Engineer: The target is a Cupin type-2 domain-containing protein from Rhodococcus: MHGLDFETGRVEFDPLVDTGEFAPHHKGWIEHVTIECGELEIALEGHSYYLGEGDALYFESDVTHAFRNPGRVMTVAYIVMSGGRQLL

The starting nanobody, numbered sequentially along its chain, is: EVQLVESGGGLVQPGGSLRLSCAASGGTFPITSWGWFRQAPGKEREFVAAIRLSDGDTAYADSVKGRFTISADNSKNTAYLQMNSLKPEDTAVYYCAKPSNPYGDDWGQGTLVTVSS

Backbone model:
Amino acid sequence: MHGLDFETGRVEFDPLVDTGEFAPHHKGWIEHVTIECGELEIALEGHSYYLGEGDALYFESDVTHAFRNPGRVMTVAYIVMSGGRQLL
Amino acid sequence: EVQLVESGGGLVQPGGSLRLSCAASGGTFPITSWGWFRQAPGKEREFVAAIRLSDGDTAYADSVKGRFTISADNSKNTAYLQMNSLKPEDTAVYYCAKPSNPYGDDWGQGTLVTVSS
Repeated sequence: MHGLDFETGRVEFDPLVDTGEFAPHHKGWIEHVTIECGELEIALEGHSYYLGEGDALYFESDVTHAFRNPGRVMTVAYIVMSGGRQLL
Repeated sequence: EVQLVESGGGLVQPGGSLRLSCAASGGTFPITSWGWFRQAPGKEREFVAAIRLSDGDTAYADSVKGRFTISADNSKNTAYLQMNSLKPEDTAVYYCAKPSNPYGDDWGQGTLVTVSS
């Protein structure tokens, strides 16, 4: 039986950075993104979500995704990833 | 495994010009944006310039606007920083960076620029 797993990180996104698309995480992974300062675009297969200071988004990260800073200042975000539930 | 190598630094007099290059090698990950940063002795690393390759948009620190120009040559996986009208305050180690994953960047080893008479 697998319990809940999670990882937490502080991430800096430089002005105009575009990470490009990343391969999907395994099925069952969820990402929670919270913006401390700056702006962040989160692109999820065919749709973009635009976050500003204090905004949050969670999503299932088993799809192709990308992060972009559309602004001229550094964006600081906190990202919590959780997954590993295989027998639910 | 991506390596970034900066070059083009050196000693130059105030009012002079230098062109920095940053070449990427060793990876298959498409380069989607570039950044230039600098760090003077005793100071924190600071943002200088960025370019987004999808549309060519650029951003600059206020201290360098009108004097520095970032550009890129995608066929060579290379970014450039043209630095004009250099001032003693521009003295620093200059670093290039590019995204390597959603949580971090690849960085070069830096190239020293010294502006002194």

Analyst: All structures and binding effects here are computed predictions, not laboratory measurements.

Engineer: Which way does binding move with p.Ala59Tyr in the binder's CDR2?

Analyst: Sharply downward, as predicted. Ala59 rests against target Leu16 and Arg72, while the variant has no reliable placement. Tyrosine may be too bulky there.

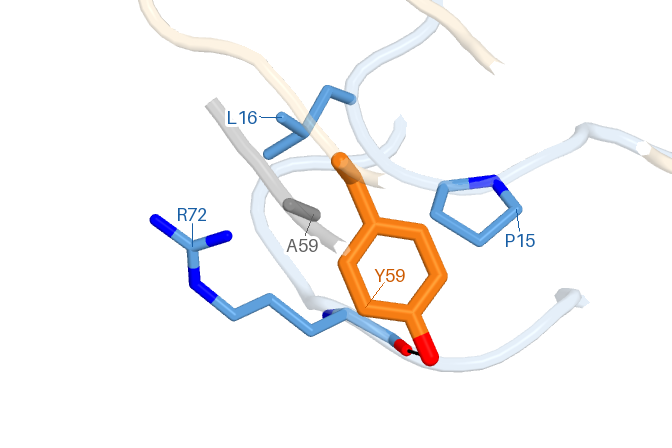
The p.Ala59Tyr site, with the old side chain gray, the new one orange, and target Pro15, Leu16 and Arg72 blue. In every panel, a dashed line is a polar contact in that particular model; some don't hold up in repeat predictions, and the text doesn't count them.

Engineer: Does p.Thr32Asp, in CDR1, gain or lose affinity?

Analyst: It loses much predicted affinity. Thr32 touches target Asp18 and Gly20 and hydrogen-bonds to Asp18's backbone. The variant's pose is uncertain, but repulsion between the aspartates is plausible.

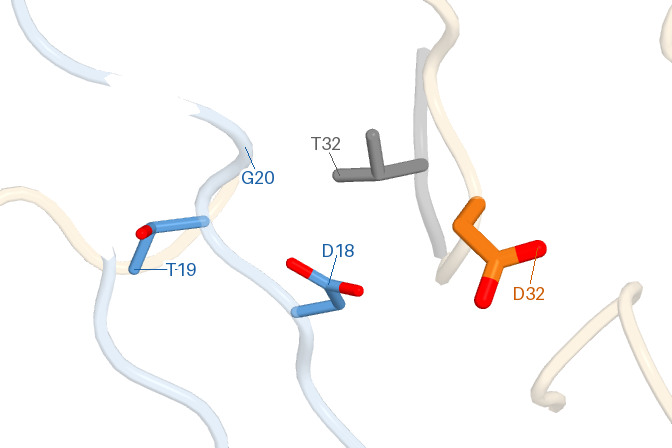
Mutation p.Thr32Asp with target Asp18, Thr19 and Gly20.

Engineer: Stronger or weaker with p.Thr32Ser?

Analyst: Neither; modelled binding is about equal. Serine still touches target Asp18, and binder Ser33 now leans on it too. Threonine's hydrogen bond and contact with target Gly20 disappear, so both seem dispensable.

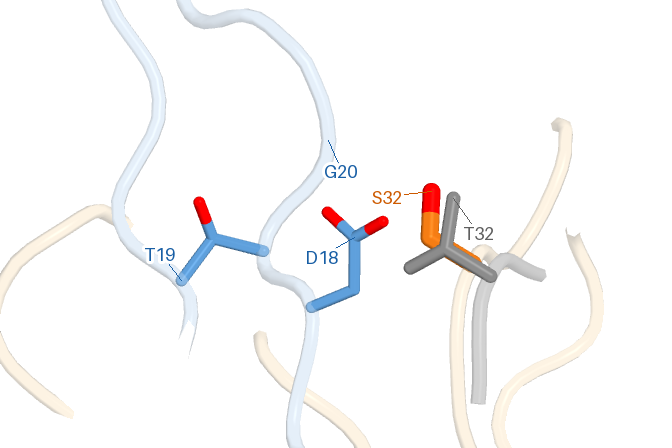
Mutation p.Thr32Ser with target Asp18, Thr19 and Gly20.

Engineer: Does the nanobody bind better with p.Phe29Lys in CDR1?

Analyst: Yes, it is predicted to, and this becomes the running best. Phe29 has no consistent partner, whereas lysine hydrogen-bonds to the backbone of target Thr19 and Glu21 and lies against Phe22. Its long, amine-tipped chain probably suits this loop's carbonyls.

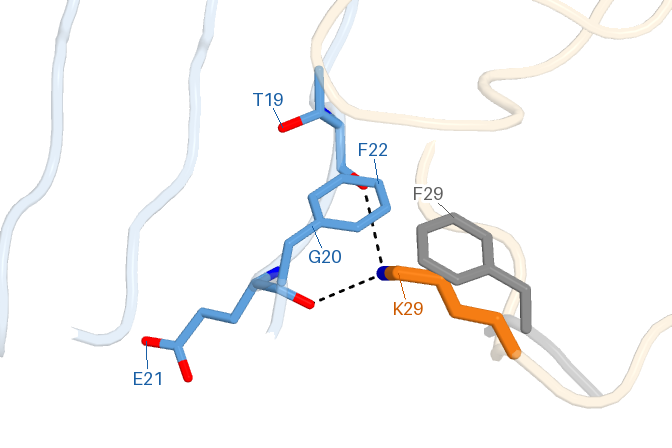
Mutation p.Phe29Lys with target Thr19, Gly20, Glu21 and Phe22.

Engineer: Does p.Asp57Leu, in CDR2, cost us anything?

Analyst: Yes, a great deal of computed binding. Leucine touches target Leu16 and Arg72 but cannot keep aspartate's salt bridge to Arg72. Contacts also shift elsewhere, with binder Tyr103 leaving target Val11 and binder Ser100 reaching target Phe13 and Asp14, so the bridge alone may not explain the loss.

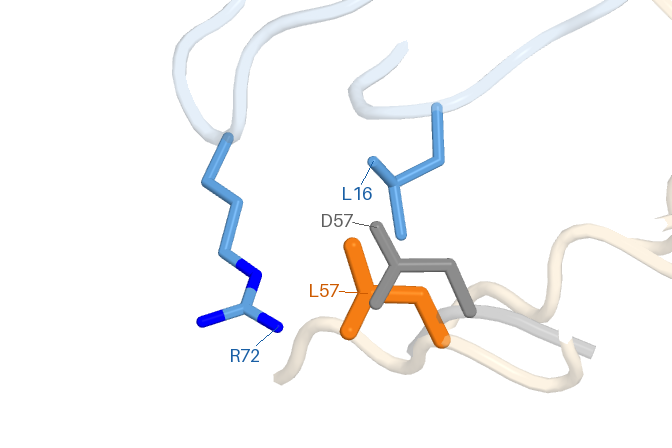
Mutation p.Asp57Leu with target Leu16 and Arg72.

Engineer: In which direction does p.Asn101Val, in CDR3, take binding?

Analyst: Downward; predicted binding deteriorates. Asn101 sits against target Phe22, but valine finds no stable contact in this design. Binder Lys29 also leaves target Phe22, and binder Pro102 leaves target Phe67, suggesting a looser hold on these aromatic rings.

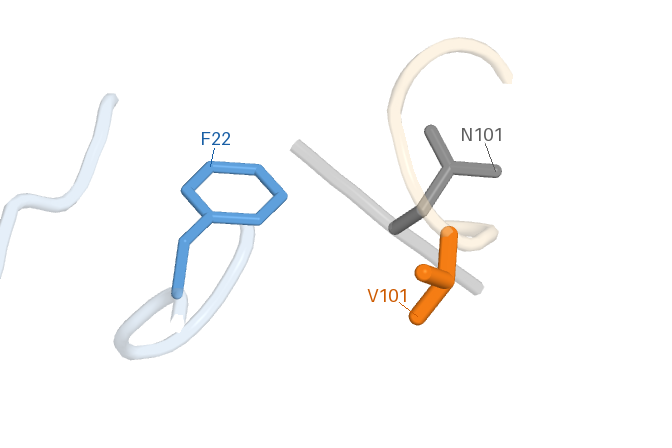
Mutation p.Asn101Val with target Phe22.

Engineer: Is affinity gained or lost with p.Ser100Tyr next door?

Analyst: Lost, in the prediction. Serine only grazes target Phe22, while tyrosine spreads over target Val11, Glu12, Phe13 and Val17 and hydrogen-bonds to Glu12's backbone. However, binder Tyr103 loses target Val11 and Phe67, so the new ring may compete with a more useful one.

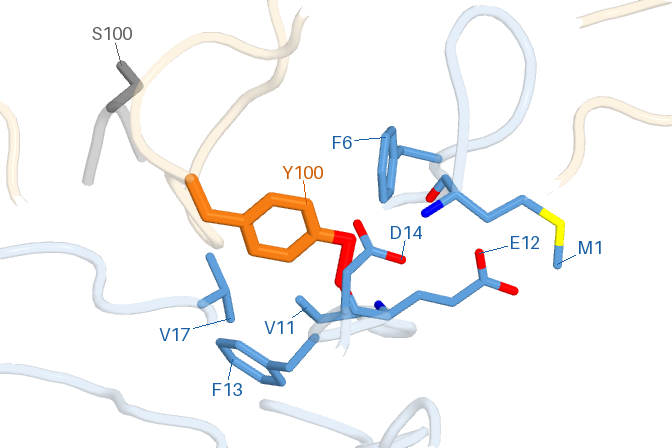
Mutation p.Ser100Tyr with target Val11, Glu12, Phe13 and Val17, the old binder overlaid on the new pose.

Engineer: Is binding stronger or weaker with p.Pro102Ser, also in CDR3?

Analyst: About equal, as modelled. Proline contacts target Phe22 and Phe67, whereas serine just brushes Phe22. Binder Tyr103 picks up target Phe22, perhaps compensating. The running best keeps proline.

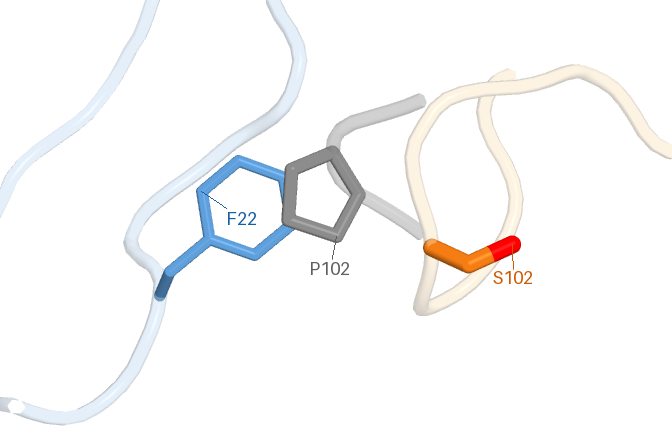
Mutation p.Pro102Ser with target Phe22, the old binder overlaid on the new pose.

Engineer: Is binding better with p.Asp105Arg in CDR3?

Analyst: Yes, predicted binding is better, and Arg105 joins Lys29 in the running best. Asp105 puts a negative charge near target Asp14. Arginine instead lies against Asp14 and forms salt bridges with it and target Glu12, probably turning repulsion into attraction.

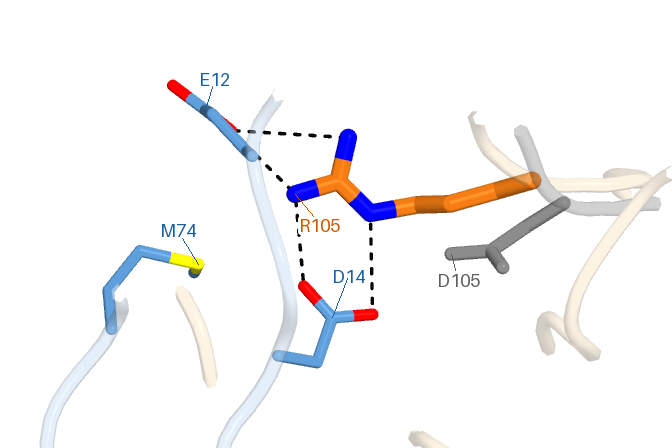
Mutation p.Asp105Arg with target Glu12, Asp14 and Met74.

Engineer: Is there a cost to pairing p.Ala50Met in CDR2 with p.Asn101Ile?

Analyst: No cost; computed binding holds, though the pair is not kept. Alanine skims target Pro15 and Leu16, while methionine covers Asp14 through Val17. Isoleucine retains the contact with target Phe22, but binder Lys29 loses its hydrogen bond to target Thr19. This step cannot separate the mutations' effects.

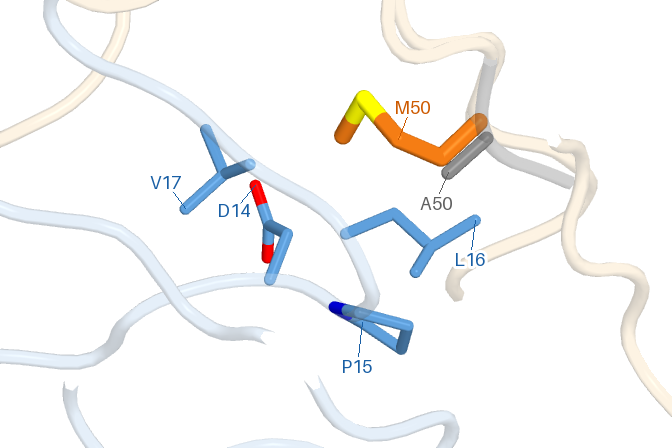
Mutation p.Ala50Met with target Asp14, Pro15, Leu16 and Val17.

Engineer: Which way does binding go with p.Asp57Leu on the current running best?

Analyst: No real change is predicted. Leucine again touches target Leu16 and Arg72 without the salt bridge, but now the other contacts stay put. Binder Arg105 may steady the interface enough to make that bridge optional. Asp57 stays.

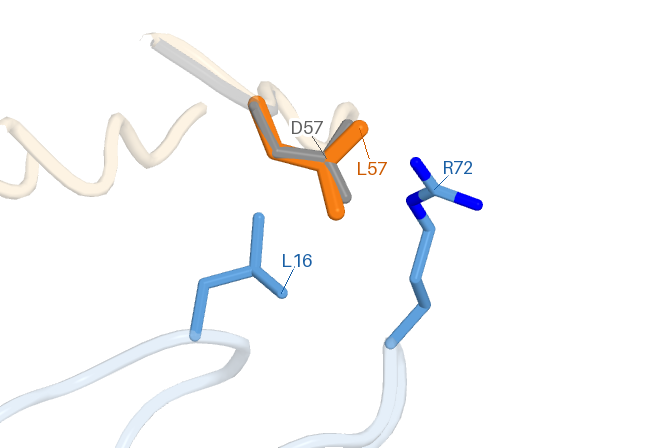
Mutation p.Asp57Leu with target Leu16 and Arg72.

Engineer: Does p.Arg105Met gain or lose affinity?

Analyst: It loses modelled affinity. The salt bridges to target Glu12 and Asp14 vanish, and methionine hardly reaches Asp14 and Val17. This suggests the positive charge itself helps, beyond simply removing the original aspartate.

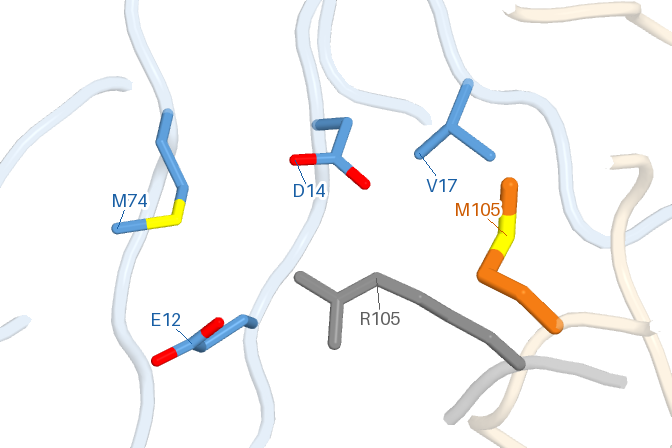
Mutation p.Arg105Met with target Glu12, Asp14, Val17 and Met74.

Engineer: Stronger or weaker with p.Asp57Leu plus p.Tyr103Asp in CDR3?

Analyst: Far weaker by prediction, with no dependable pose. Tyr103 ordinarily covers target Val11, Phe13, Phe67 and Ile79. Since p.Asp57Leu alone is tolerated in this design, suspicion falls on p.Tyr103Asp, which offers a small charged group to hydrophobic strands, although the mutations could interact.

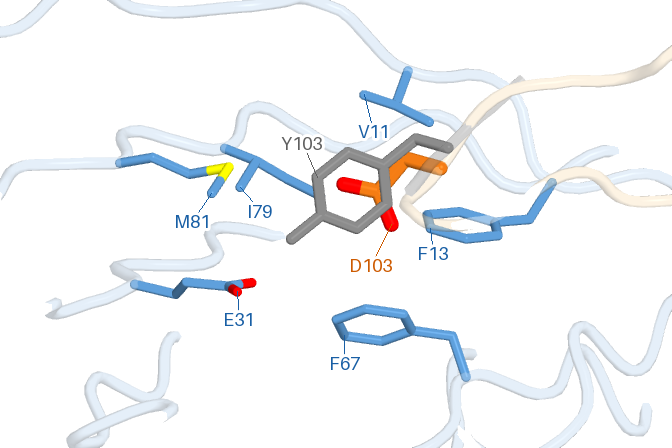
Mutation p.Tyr103Asp with target Val11, Phe13, Phe67, Ile79 and Met81, the variant overlaid on the earlier design's pose.

Engineer: Does it bind better with p.Thr32Leu and p.Asn101Val together?

Analyst: Yes, better as computed, and both enter the running best. Leucine touches target Asp18 without threonine's hydrogen bond, and valine now keeps the contact with target Phe22. Binder Lys29 loses target Thr19 and Gly20. These contacts don't explain the gain, and neither mutation can take the credit, since valine alone hurts an earlier design and leucine is never tried alone.

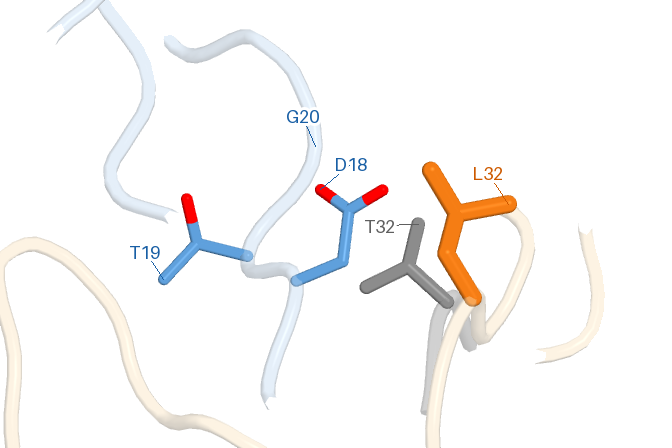
Mutation p.Thr32Leu with target Asp18, Thr19 and Gly20.

Engineer: Does p.Val101Gln cost any binding?

Analyst: No, predicted binding holds. Glutamine keeps the contact with target Phe22 and adds hydrogen bonds to the backbone of Thr19 and Glu21, while binder Tyr103 loses target Met81. With no net benefit, valine stays.

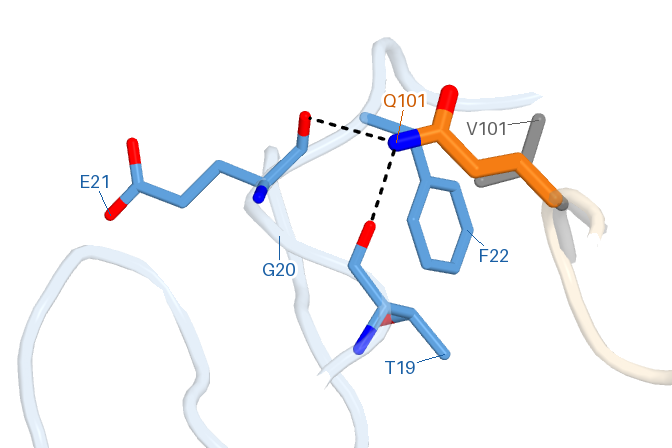
Mutation p.Val101Gln with target Thr19, Gly20, Glu21 and Phe22.

Engineer: Does p.Asp57Val move binding up or down?

Analyst: Neither appreciably, as modelled. Valine keeps the contact with target Leu16 but gives up Arg72, again suggesting that the salt bridge is optional once binder Arg105 is present. The running best is unchanged.

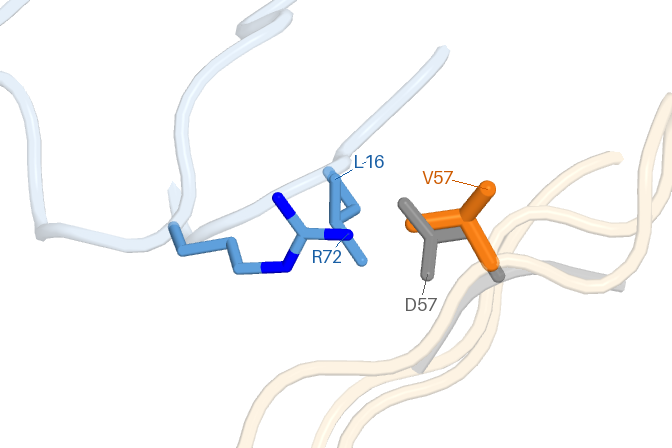
Mutation p.Asp57Val with target Leu16 and Arg72.

Engineer: Is affinity gained or lost with p.Val101Gly?

Analyst: Neither; expected affinity is about the same. Valine's contact with target Phe22 dwindles to a faint touch on Thr19 and Phe22. Binder Pro102 regains target Phe67, which may make up for it.

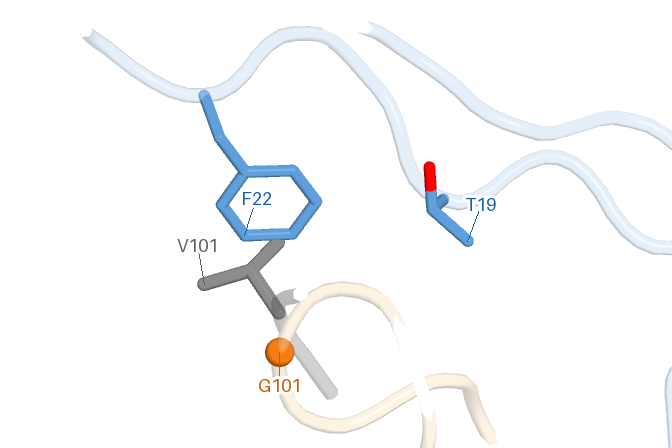
Mutation p.Val101Gly with target Thr19 and Phe22.

Engineer: Which design is best overall?

Analyst: The one carrying p.Phe29Lys, p.Thr32Leu, p.Asn101Val and p.Asp105Arg. It is predicted to bind far better than the start, with a confidently modelled interface.

Its sequence is: EVQLVESGGGLVQPGGSLRLSCAASGGTKPILSWGWFRQAPGKEREFVAAIRLSDGDTAYADSVKGRFTISADNSKNTAYLQMNSLKPEDTAVYYCAKPSVPYGRDWGQGTLVTVSS

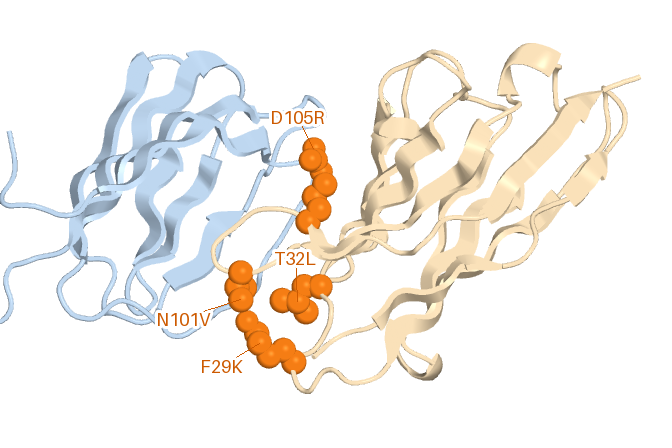
The final complex, with the target pale blue, the binder pale orange, and side chains that differ from the start as orange spheres.

Engineer: What does this target want from a binder?

Analyst: The predictions favor positive side chains facing its acidic stretch: binder Arg105 for target Glu12 and Asp14, and binder Lys29 for the target backbone at Glu21. They also favor keeping aromatic Tyr103 over the target's hydrophobic strands and a small residue at binder position 59. Binder Ser33, Phe37, Phe47, Arg52 and Pro99 line the target loop from Asp14 to Thr19, though no step tests them.

Binder position 32 accepts the uncharged residues tried, and 102 tolerates serine. Positions 57 and 101 depend on the rest of the design, with aspartate the safer choice at 57. The predictions argue against aspartate at binder positions 32 and 105, and probably 103, and against tyrosine at 59 or 100, even where the larger side chain adds contacts.